How does a small protein grip a surface crowded with arginines? This site on the Sigma 54 modulation/S30EA-like ribosomal protein sets long, positively charged side chains around small nonpolar ones, so a binder must accommodate both. Every structure and binding outcome here is computed, and none is measured.

Target sequence: MPTIEVEVRGEMPPDSAEYARTMVLAVARHARESVLSARVRLTQGRDPKAERSVVARATMDVNGRPARARVAAETTHEAIDLLRNRLDYRLARLEHWRLWPGSMSADPYEQRPGQPKP

Starting minibinder, 83 residues: SDEREGVEAFQAVLDAISDSDGSEAAKAAIEAAKSKAISVLSSKFPEFYEKNKDLFVADDEDELVYKIQKARKLFIEFIKANN

Co-folded model of the target and the binder:
Amino acid sequence: MPTIEVEVRGEMPPDSAEYARTMVLAVARHARESVLSARVRLTQGRDPKAERSVVARATMDVNGRPARARVAAETTHEAIDLLRNRLDYRLARLEHWRLWPGSMSADPYEQRPGQPKP
Amino acid sequence: SDEREGVEAFQAVLDAISDSDGSEAAKAAIEAAKSKAISVLSSKFPEFYEKNKDLFVADDEDELVYKIQKARKLFIEFIKANN
């Protein structure tokens, strides 16, 4: 089990840290290499009119190599879902010689959150 | 295609921001990716670039990721509308 730290900066739904933790665990379970630790930071955007803006940032230690992602979204849950997709994309790039060629052209910022749902 | 090159240029900026550890090397990588994206868009999609060029100016990496994600979304809508 990886060590997961989640830091929340600003006003967010009370389940935000657990939602981020659950999503990081899902990424780690599907990684081909061991995820030793992860640190997630959720920050409400600095623009006063951008209360709909949340920045989600993660750094994962994947068997001694860092995998990082940073995304922005209108809500905390949306930001965490995008972060999941981005982390999956980054992990696949670390293992790029094993990727299906079609998936390399996929747009991780246009692919819908919620995978895997079932 | 020019549309694919534009999307890939946005992706390169977002990749550089994601990879950043805040170092001077990371900041230089972000600026290089941003300059390339501006070059592609100003050359091949000048009307889109002029309308949206303020989205390529930000005070920090968090603001930049938000703006570039927004610009990319607008670009995809633009190329779909002008197919």
């Amino acid at each position: 089990m990886p060590t997961i730290e989640v830091e929340v900066r600003g006003e967010m739904p009370p389940d935000s840290a657990e939602y981020a933790r659950t999503m990081v665990l899902a990424v780690a379970r599907h990684a081909r290499e061991s995820v030793l630790s992860a640190r997630v930071r959720l920050t409400q955007g600095r623009d006063p009119k951008a209360e709909r803006s949340v920045v989600a940032r993660a750094t994962m230690d994947v068997n001694g190599r860092p995998a990082r992602a940073r995304v922005a979204a209108e809500t905390t849950h949306e930001a965490i879902d995008l972060l999941r997709n981005r982390l999956d994309y980054r992990l696949a790039r670390l293992e790029h010689w094993r990727l299906w060629p079609g998936s390399m052209s996929a747009d991780p910022y246009e692919q819908r959150p919620g995978q895997p749902k079932p | 295609s020019d549309e694919r090159e534009g999307v890939e240029a946005f992706q390169a900026v977002l990749d550089a921001i994601s990879d950043s550890d805040g170092s001077e090397a990371a900041k230089a990588a972000i600026e290089a990716a941003k300059s390339k994206a501006i070059s592609v868009l100003s050359s091949k999609f000048p009307e889109f670039y002029e309308k949206n060029k303020d989205l390529f100016v930000a005070d920090d990496e968090d603001e930049l990721v938000y703006k570039i994600q927004k610009a990319r979304k607008l670009f995809i809508e633009f190329i779909k509308a002008n197919n």

The binder meets the site mainly through its helices 1 and 4. Each candidate makes replacements in the template, the best binder so far.

## Positions 11 and 17

Binder Q11 rests against target Y109, and binder I17 against target R70. Is Q11→W + I17→E better, worse or a tie?

Far worse, by prediction. No reliable bound arrangement emerges. Tryptophan's bulk or the loss of isoleucine's nonpolar surface could be responsible.

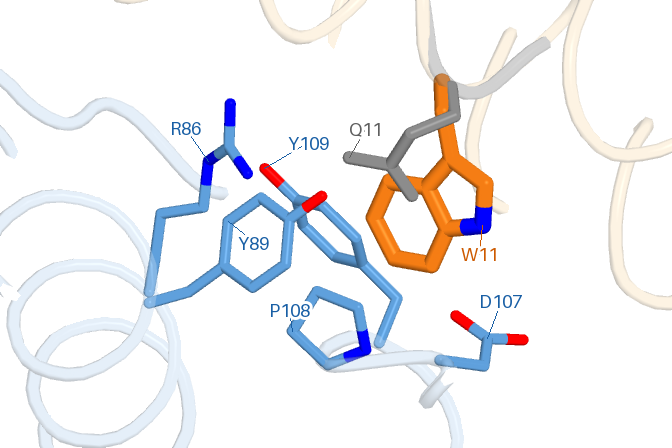
Q11→W laid onto the earlier pose near target R86, Y89 and Y109, with the old side chain gray, the new orange and target residues blue. These views use one predicted model apiece and draw its polar contacts as dashes; the text counts only contacts that most of the models share.

## Positions 4 and 7

Neither R4 nor V7 of the binder steadily touches the target. Does R4→K + V7→I make a stronger binder?

Yes, it is predicted to be stronger, and it becomes the template. The new residues also lack steady contacts, and binder Q69 stops leaning on target Y109. The contacts do not explain the gain.

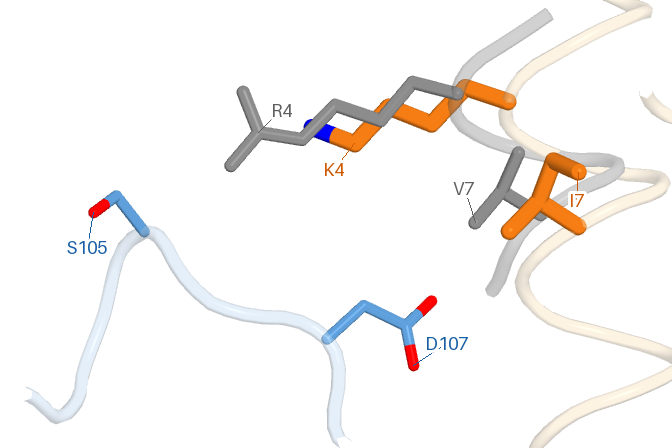
R4→K + V7→I, with target S105 and D107.

## Position 65

Binder V65, in helix 4, lies against target R70 and V71. Does V65→P improve on the template?

No, predicted binding declines sharply, with no dependable placement. Proline lacks the backbone NH that helical hydrogen bonding needs, so it probably distorts this helix.

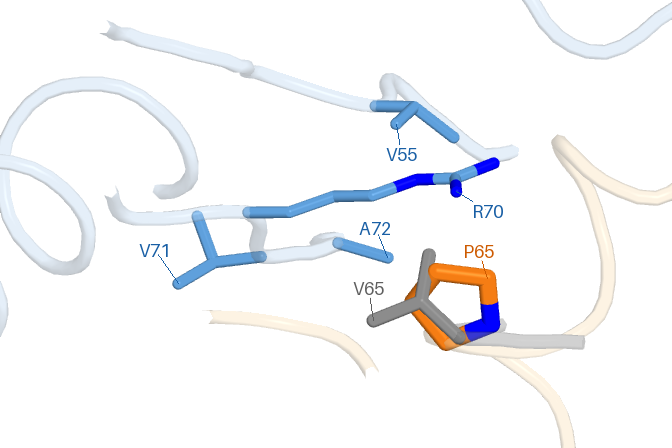
V65→P, with target R70, V71 and A72.

## Positions 17 and 59

Binder I17 touches target R70, while D59, in a binder loop, has no regular partner. Would I17→F + D59→K bind less well?

Yes, much less well in the model. F17 only grazes R70, and K59 finds no partner. Binder Y66 gains contacts, but binder S18 loses its hold on target A69 and the R70 backbone. The ring may fit poorly beside this strand.

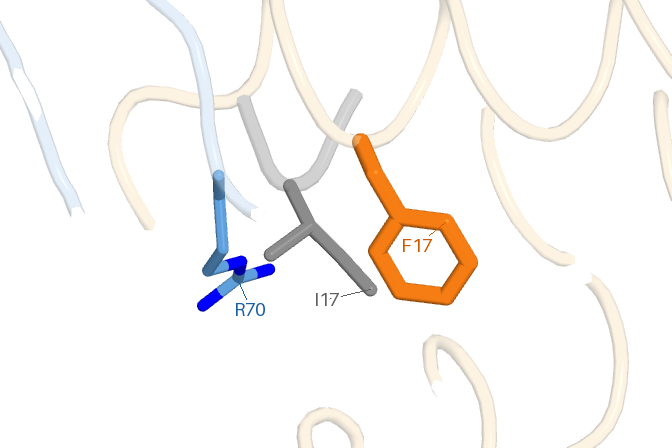
I17→F, with target R70.

## Position 17 alone

Suppose the template takes only I17→F, changing that same contact with target R70. Which way would binding move?

Steeply downward, the prediction says, with no convincing complex. Phenylalanine is thus enough to do harm without the loop replacement, perhaps because its rigid ring is too large.

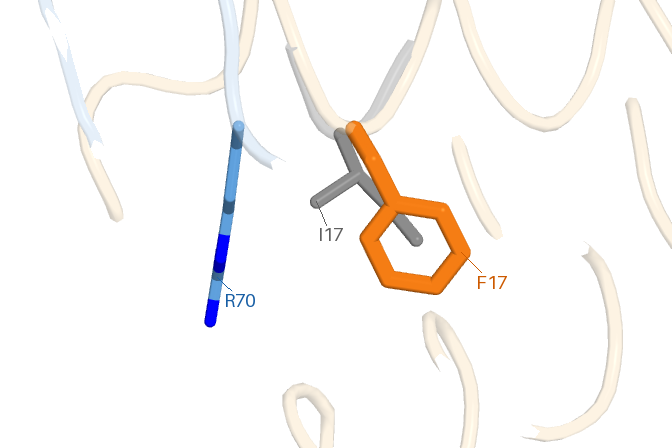
I17→F alone, with target R70.

## Positions 15 and 19

In binder helix 1, D15 and D19 form salt bridges with target R86 and R90, respectively. What word describes the effect of D15→V + D19→E?

Decline, as computed. E19 bridges to target R90 and R93, but V15 merely brushes R86 and its neighbors. Losing the acid at 15 probably costs more than the longer glutamate recovers.

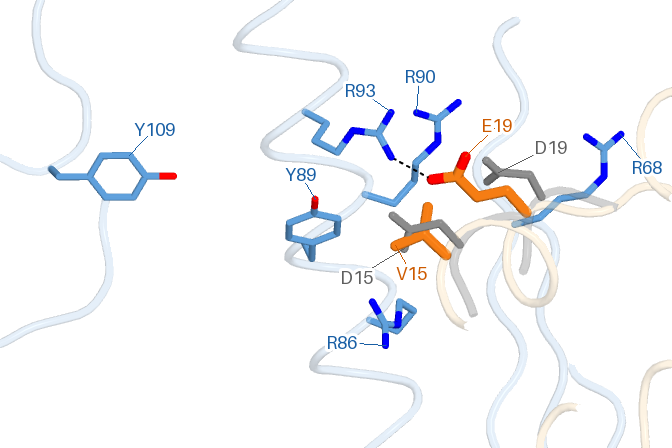
D15→V + D19→E, with target R86, R90 and R93.

## Positions 7 and 66

Binder I7 has no lasting target contact, while binder Y66 sits against target S53 and A72. Does I7→P + Y66→F rate as better, worse or level?

Much worse, by prediction. F66 still meets the target, at E51, R52 and A72, and P7 remains unengaged. Proline disrupting helix 1 is a plausible cause, though the missing tyrosine hydroxyl may also matter.

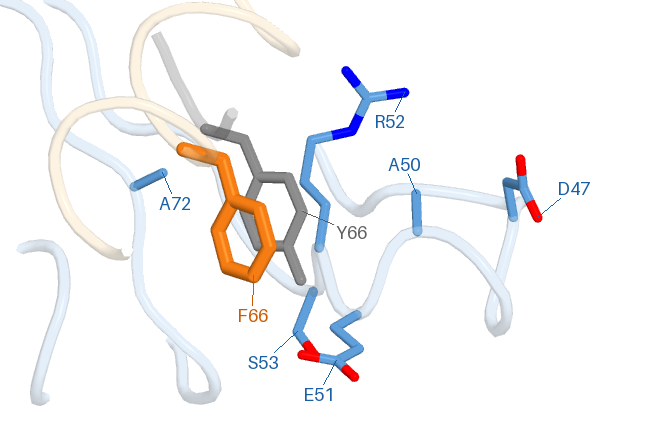
Y66→F, with target E51, R52, S53 and A72.

## Positions 11 and 69

Binder Q11 touches target Y109, and binder Q69 rests on target A72, hydrogen bonding to its backbone. Is Q11→W + Q69→F a stronger binder?

No, it is expected to be far weaker, and it cannot be placed with confidence. Phenylalanine cannot make glutamine's hydrogen bond, and either new ring might crowd the interface.

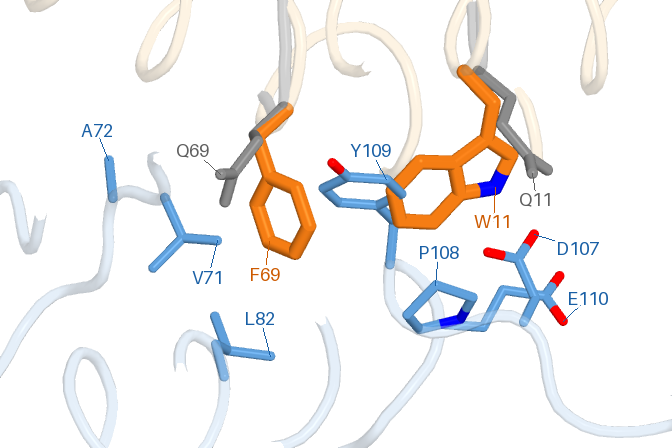
Q11→W + Q69→F laid onto the earlier pose, with target V71, A72 and Y109.

## Position 62

Binder D62, in helix 4, touches target V55 and forms a salt bridge with target R70. Does D62→N improve binding?

Yes, predicted binding improves greatly, and this becomes the template. N62 stays against V55 and hydrogen bonds to R70. The binder shifts, bringing its Q11 to target R86 and Y89 and its L14 to R86, while its V65 and Q69 shed some packing. A neutral group of similar size may let helix 1 settle more favorably.

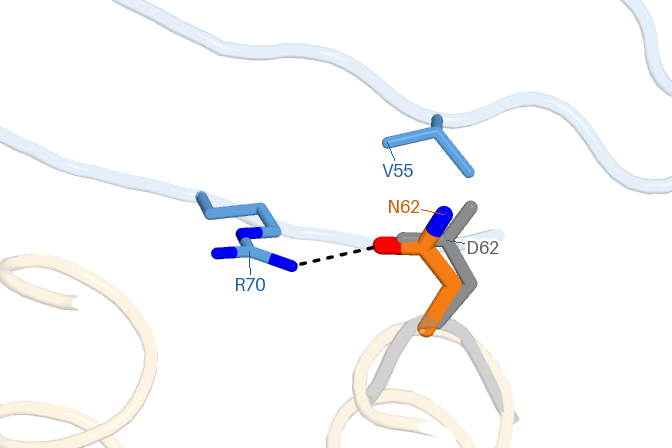
D62→N, with target V55 and R70 and the old binder laid onto the new pose.

## Positions 11 and 17 again

Binder Q11 now hydrogen bonds to target R86 and Y109 and touches Y89. Binder I17 leans on target R70 and bonds to it through its own backbone. Would Q11→H + I17→L bind less well?

No, it is predicted to bind better, and both replacements join the template. H11 bonds to R86 through side chain and backbone and rests on Y89. L17 keeps the backbone bond, and binder S18 gains one to target R57. These moderately sized residues may seat helix 1 better, but neither can be credited alone.

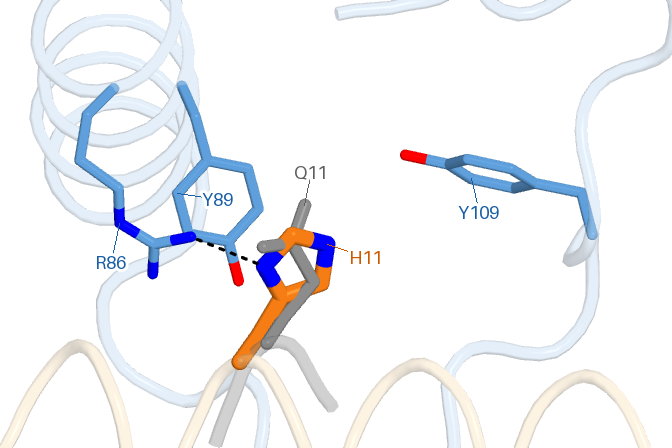
Q11→H, with target R86, Y89 and Y109.

## Positions 14 and 62

Binder L14 lies along target R86, and binder N62 meets target V55 and R70. Where would L14→P + N62→M send binding?

Far downward in the model, with no trustworthy pose. Proline probably disturbs helix 1, and methionine gives up asparagine's polar amide.

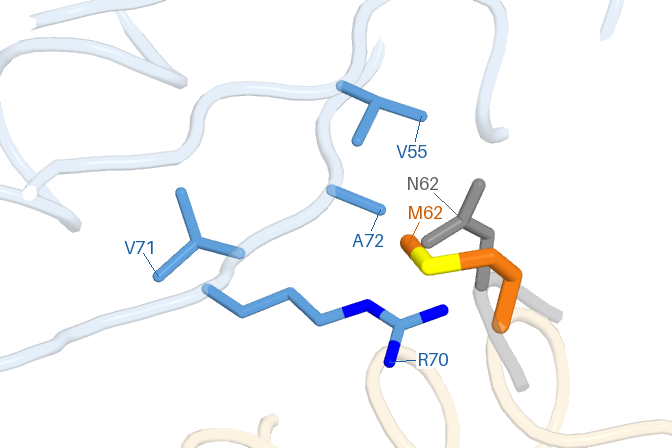
N62→M, with target V55 and R70.

## Positions 18 and 61

Binder S18 touches target A69 and hydrogen bonds to target R57 and the R70 backbone. Binder E61 pairs with R70's charge. What follows from S18→D + E61→I?

Decline, predicted to be large. D18 gains salt bridges to target R86 and R90, but I61 only rests against R70, and binder H11, L14 and D15 lose contacts. The new acid may compete for arginines that helix 1 already uses, while the bridge at 61 is forfeited.

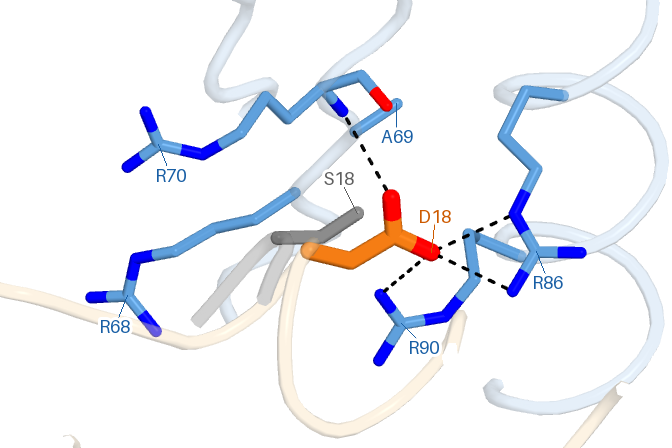
S18→D, with target A69, R70, R86 and R90.

## Positions 65 and 66

Binder V65 covers target R70, V71 and A72, and binder Y66 covers target E51, R52 and A72. Is V65→L + Y66→H better, worse or tied?

Far worse, as modelled. L65 keeps the same partners, but H66 hardly reaches A72, and binder N62 and E63 lose packing. The smaller ring may cover too little, or leucine may push helix 4 outward.

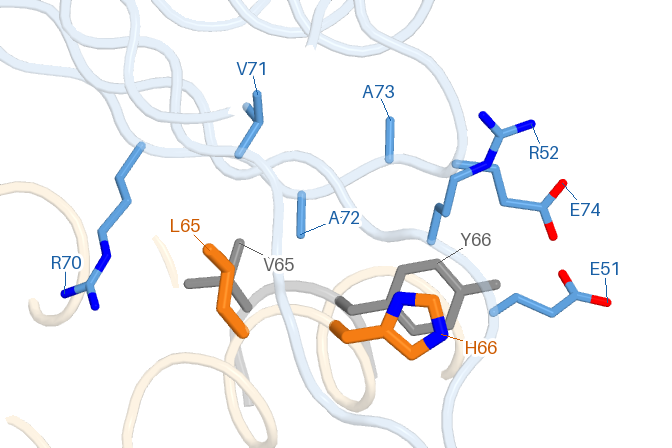
V65→L + Y66→H, with target E51, R52, R70, V71 and A72.

## Positions 20 and 61

Binder S20, in a loop, bonds through its backbone to target R57, and binder E61 bridges to target R70. Does S20→V + E61→Y bind more strongly?

No, computed binding is much weaker. Both new residues only skim R70, and binder H11, L17 and S18 lose backbone hydrogen bonds. Branched valine may strain the loop, and tyrosine cannot supply the lost charge.

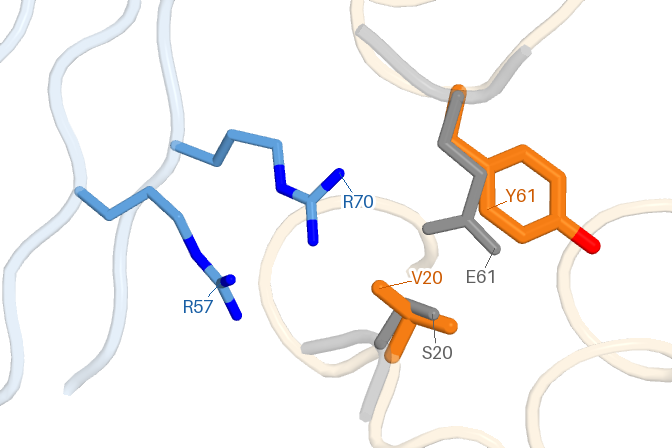
S20→V + E61→Y, with target R57 and R70.

## Positions 61 and 66

With binder E61 paired to target R70 and binder Y66 against target E51, R52 and A72, does E61→I + Y66→F improve binding?

No, predicted binding declines. I61 touches R70 without a salt bridge, and F66 lies on target A72 and A73. Both replacements remove polar groups that this charged surface may favor.

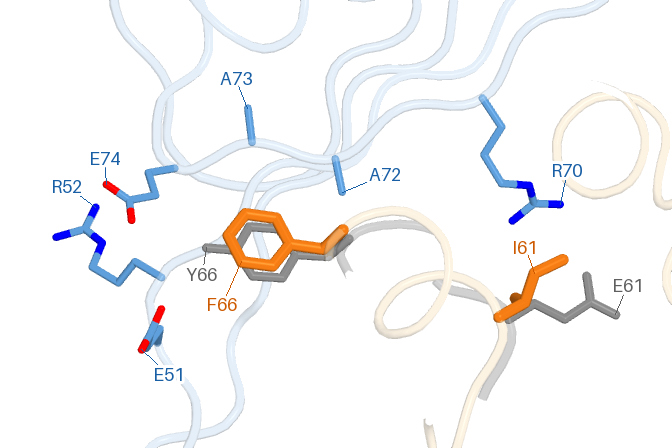
E61→I + Y66→F, with target R70, A72 and A73.

## Position 62 again

Binder N62 sits against target V55 and hydrogen bonds to target R70. Would N62→W bind less well?

Yes, far less well by prediction, and no credible docking appears. Tryptophan is probably too bulky for a spot that accepts aspartate and favors asparagine.

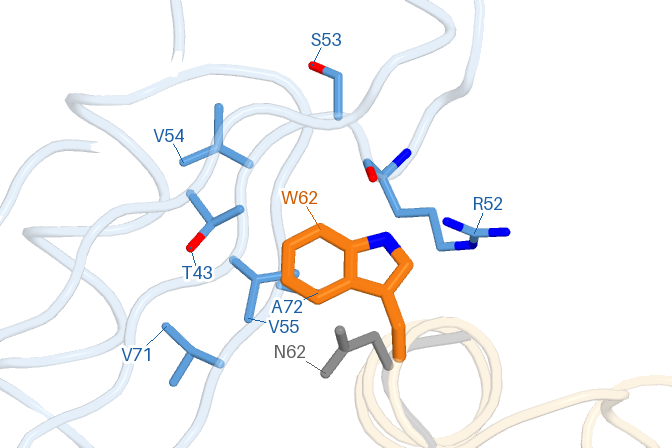
N62→W laid onto the earlier pose, with target S53, V55 and A72.

## Positions 18 and 66

Binder S18 engages target R57, A69 and R70, while binder Y66 lies over target E51, R52 and A72. Which way would S18→G + Y66→N move binding?

Sharply downward in the model. N66 bonds to the backbone of E51 and R52, but G18 makes only faint contact. The binder shifts, and its H11 and L14 let go of target R86. Flexible glycine may loosen helix 1, though the lost aromatic ring could contribute.

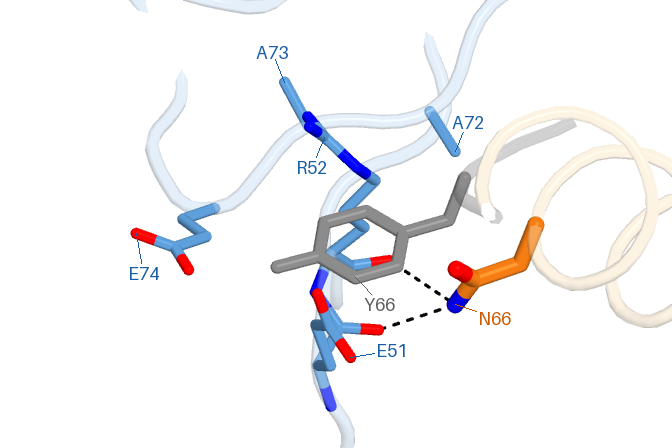
Y66→N, with target E51, R52 and A72.

## What does this target want from a binder?

The best design carries R4→K + V7→I + Q11→H + I17→L + D62→N. It is predicted to bind far better than the start, with a confidently modelled interface.

Its sequence: SDEKEGIEAFHAVLDALSDSDGSEAAKAAIEAAKSKAISVLSSKFPEFYEKNKDLFVADDENELVYKIQKARKLFIEFIKANN

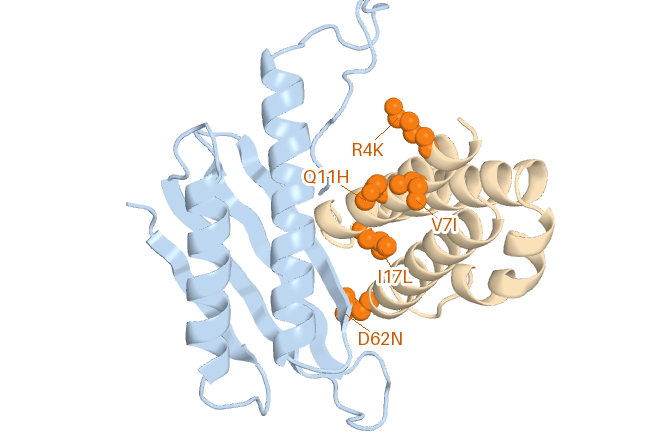
The whole final complex, with the target pale blue, the binder pale orange and side chains that differ from the start as orange spheres.

Along binder helix 1, the predictions favor acids at 15 and 19 facing target R86, R90 and R93, with histidine at 11 and leucine at 14 against R86. Binder L17, S18 and the loop residue S20 supply hydrogen bonds to target R57 and R70.

Along binder helix 4, they favor an acid at 61 and a small neutral amide at 62, both facing target R70. Compact valine at 65, tyrosine at 66 and glutamine at 69 gather around target A72. Many of these preferences rest on paired replacements, so they are tentative.

The predictions disfavor proline in these helices, phenylalanine at 17, bulk at 62, and candidates that remove the acid at 15 or 61. Even among so many arginines, they appear to reward fit and well-placed charge above simply adding acids.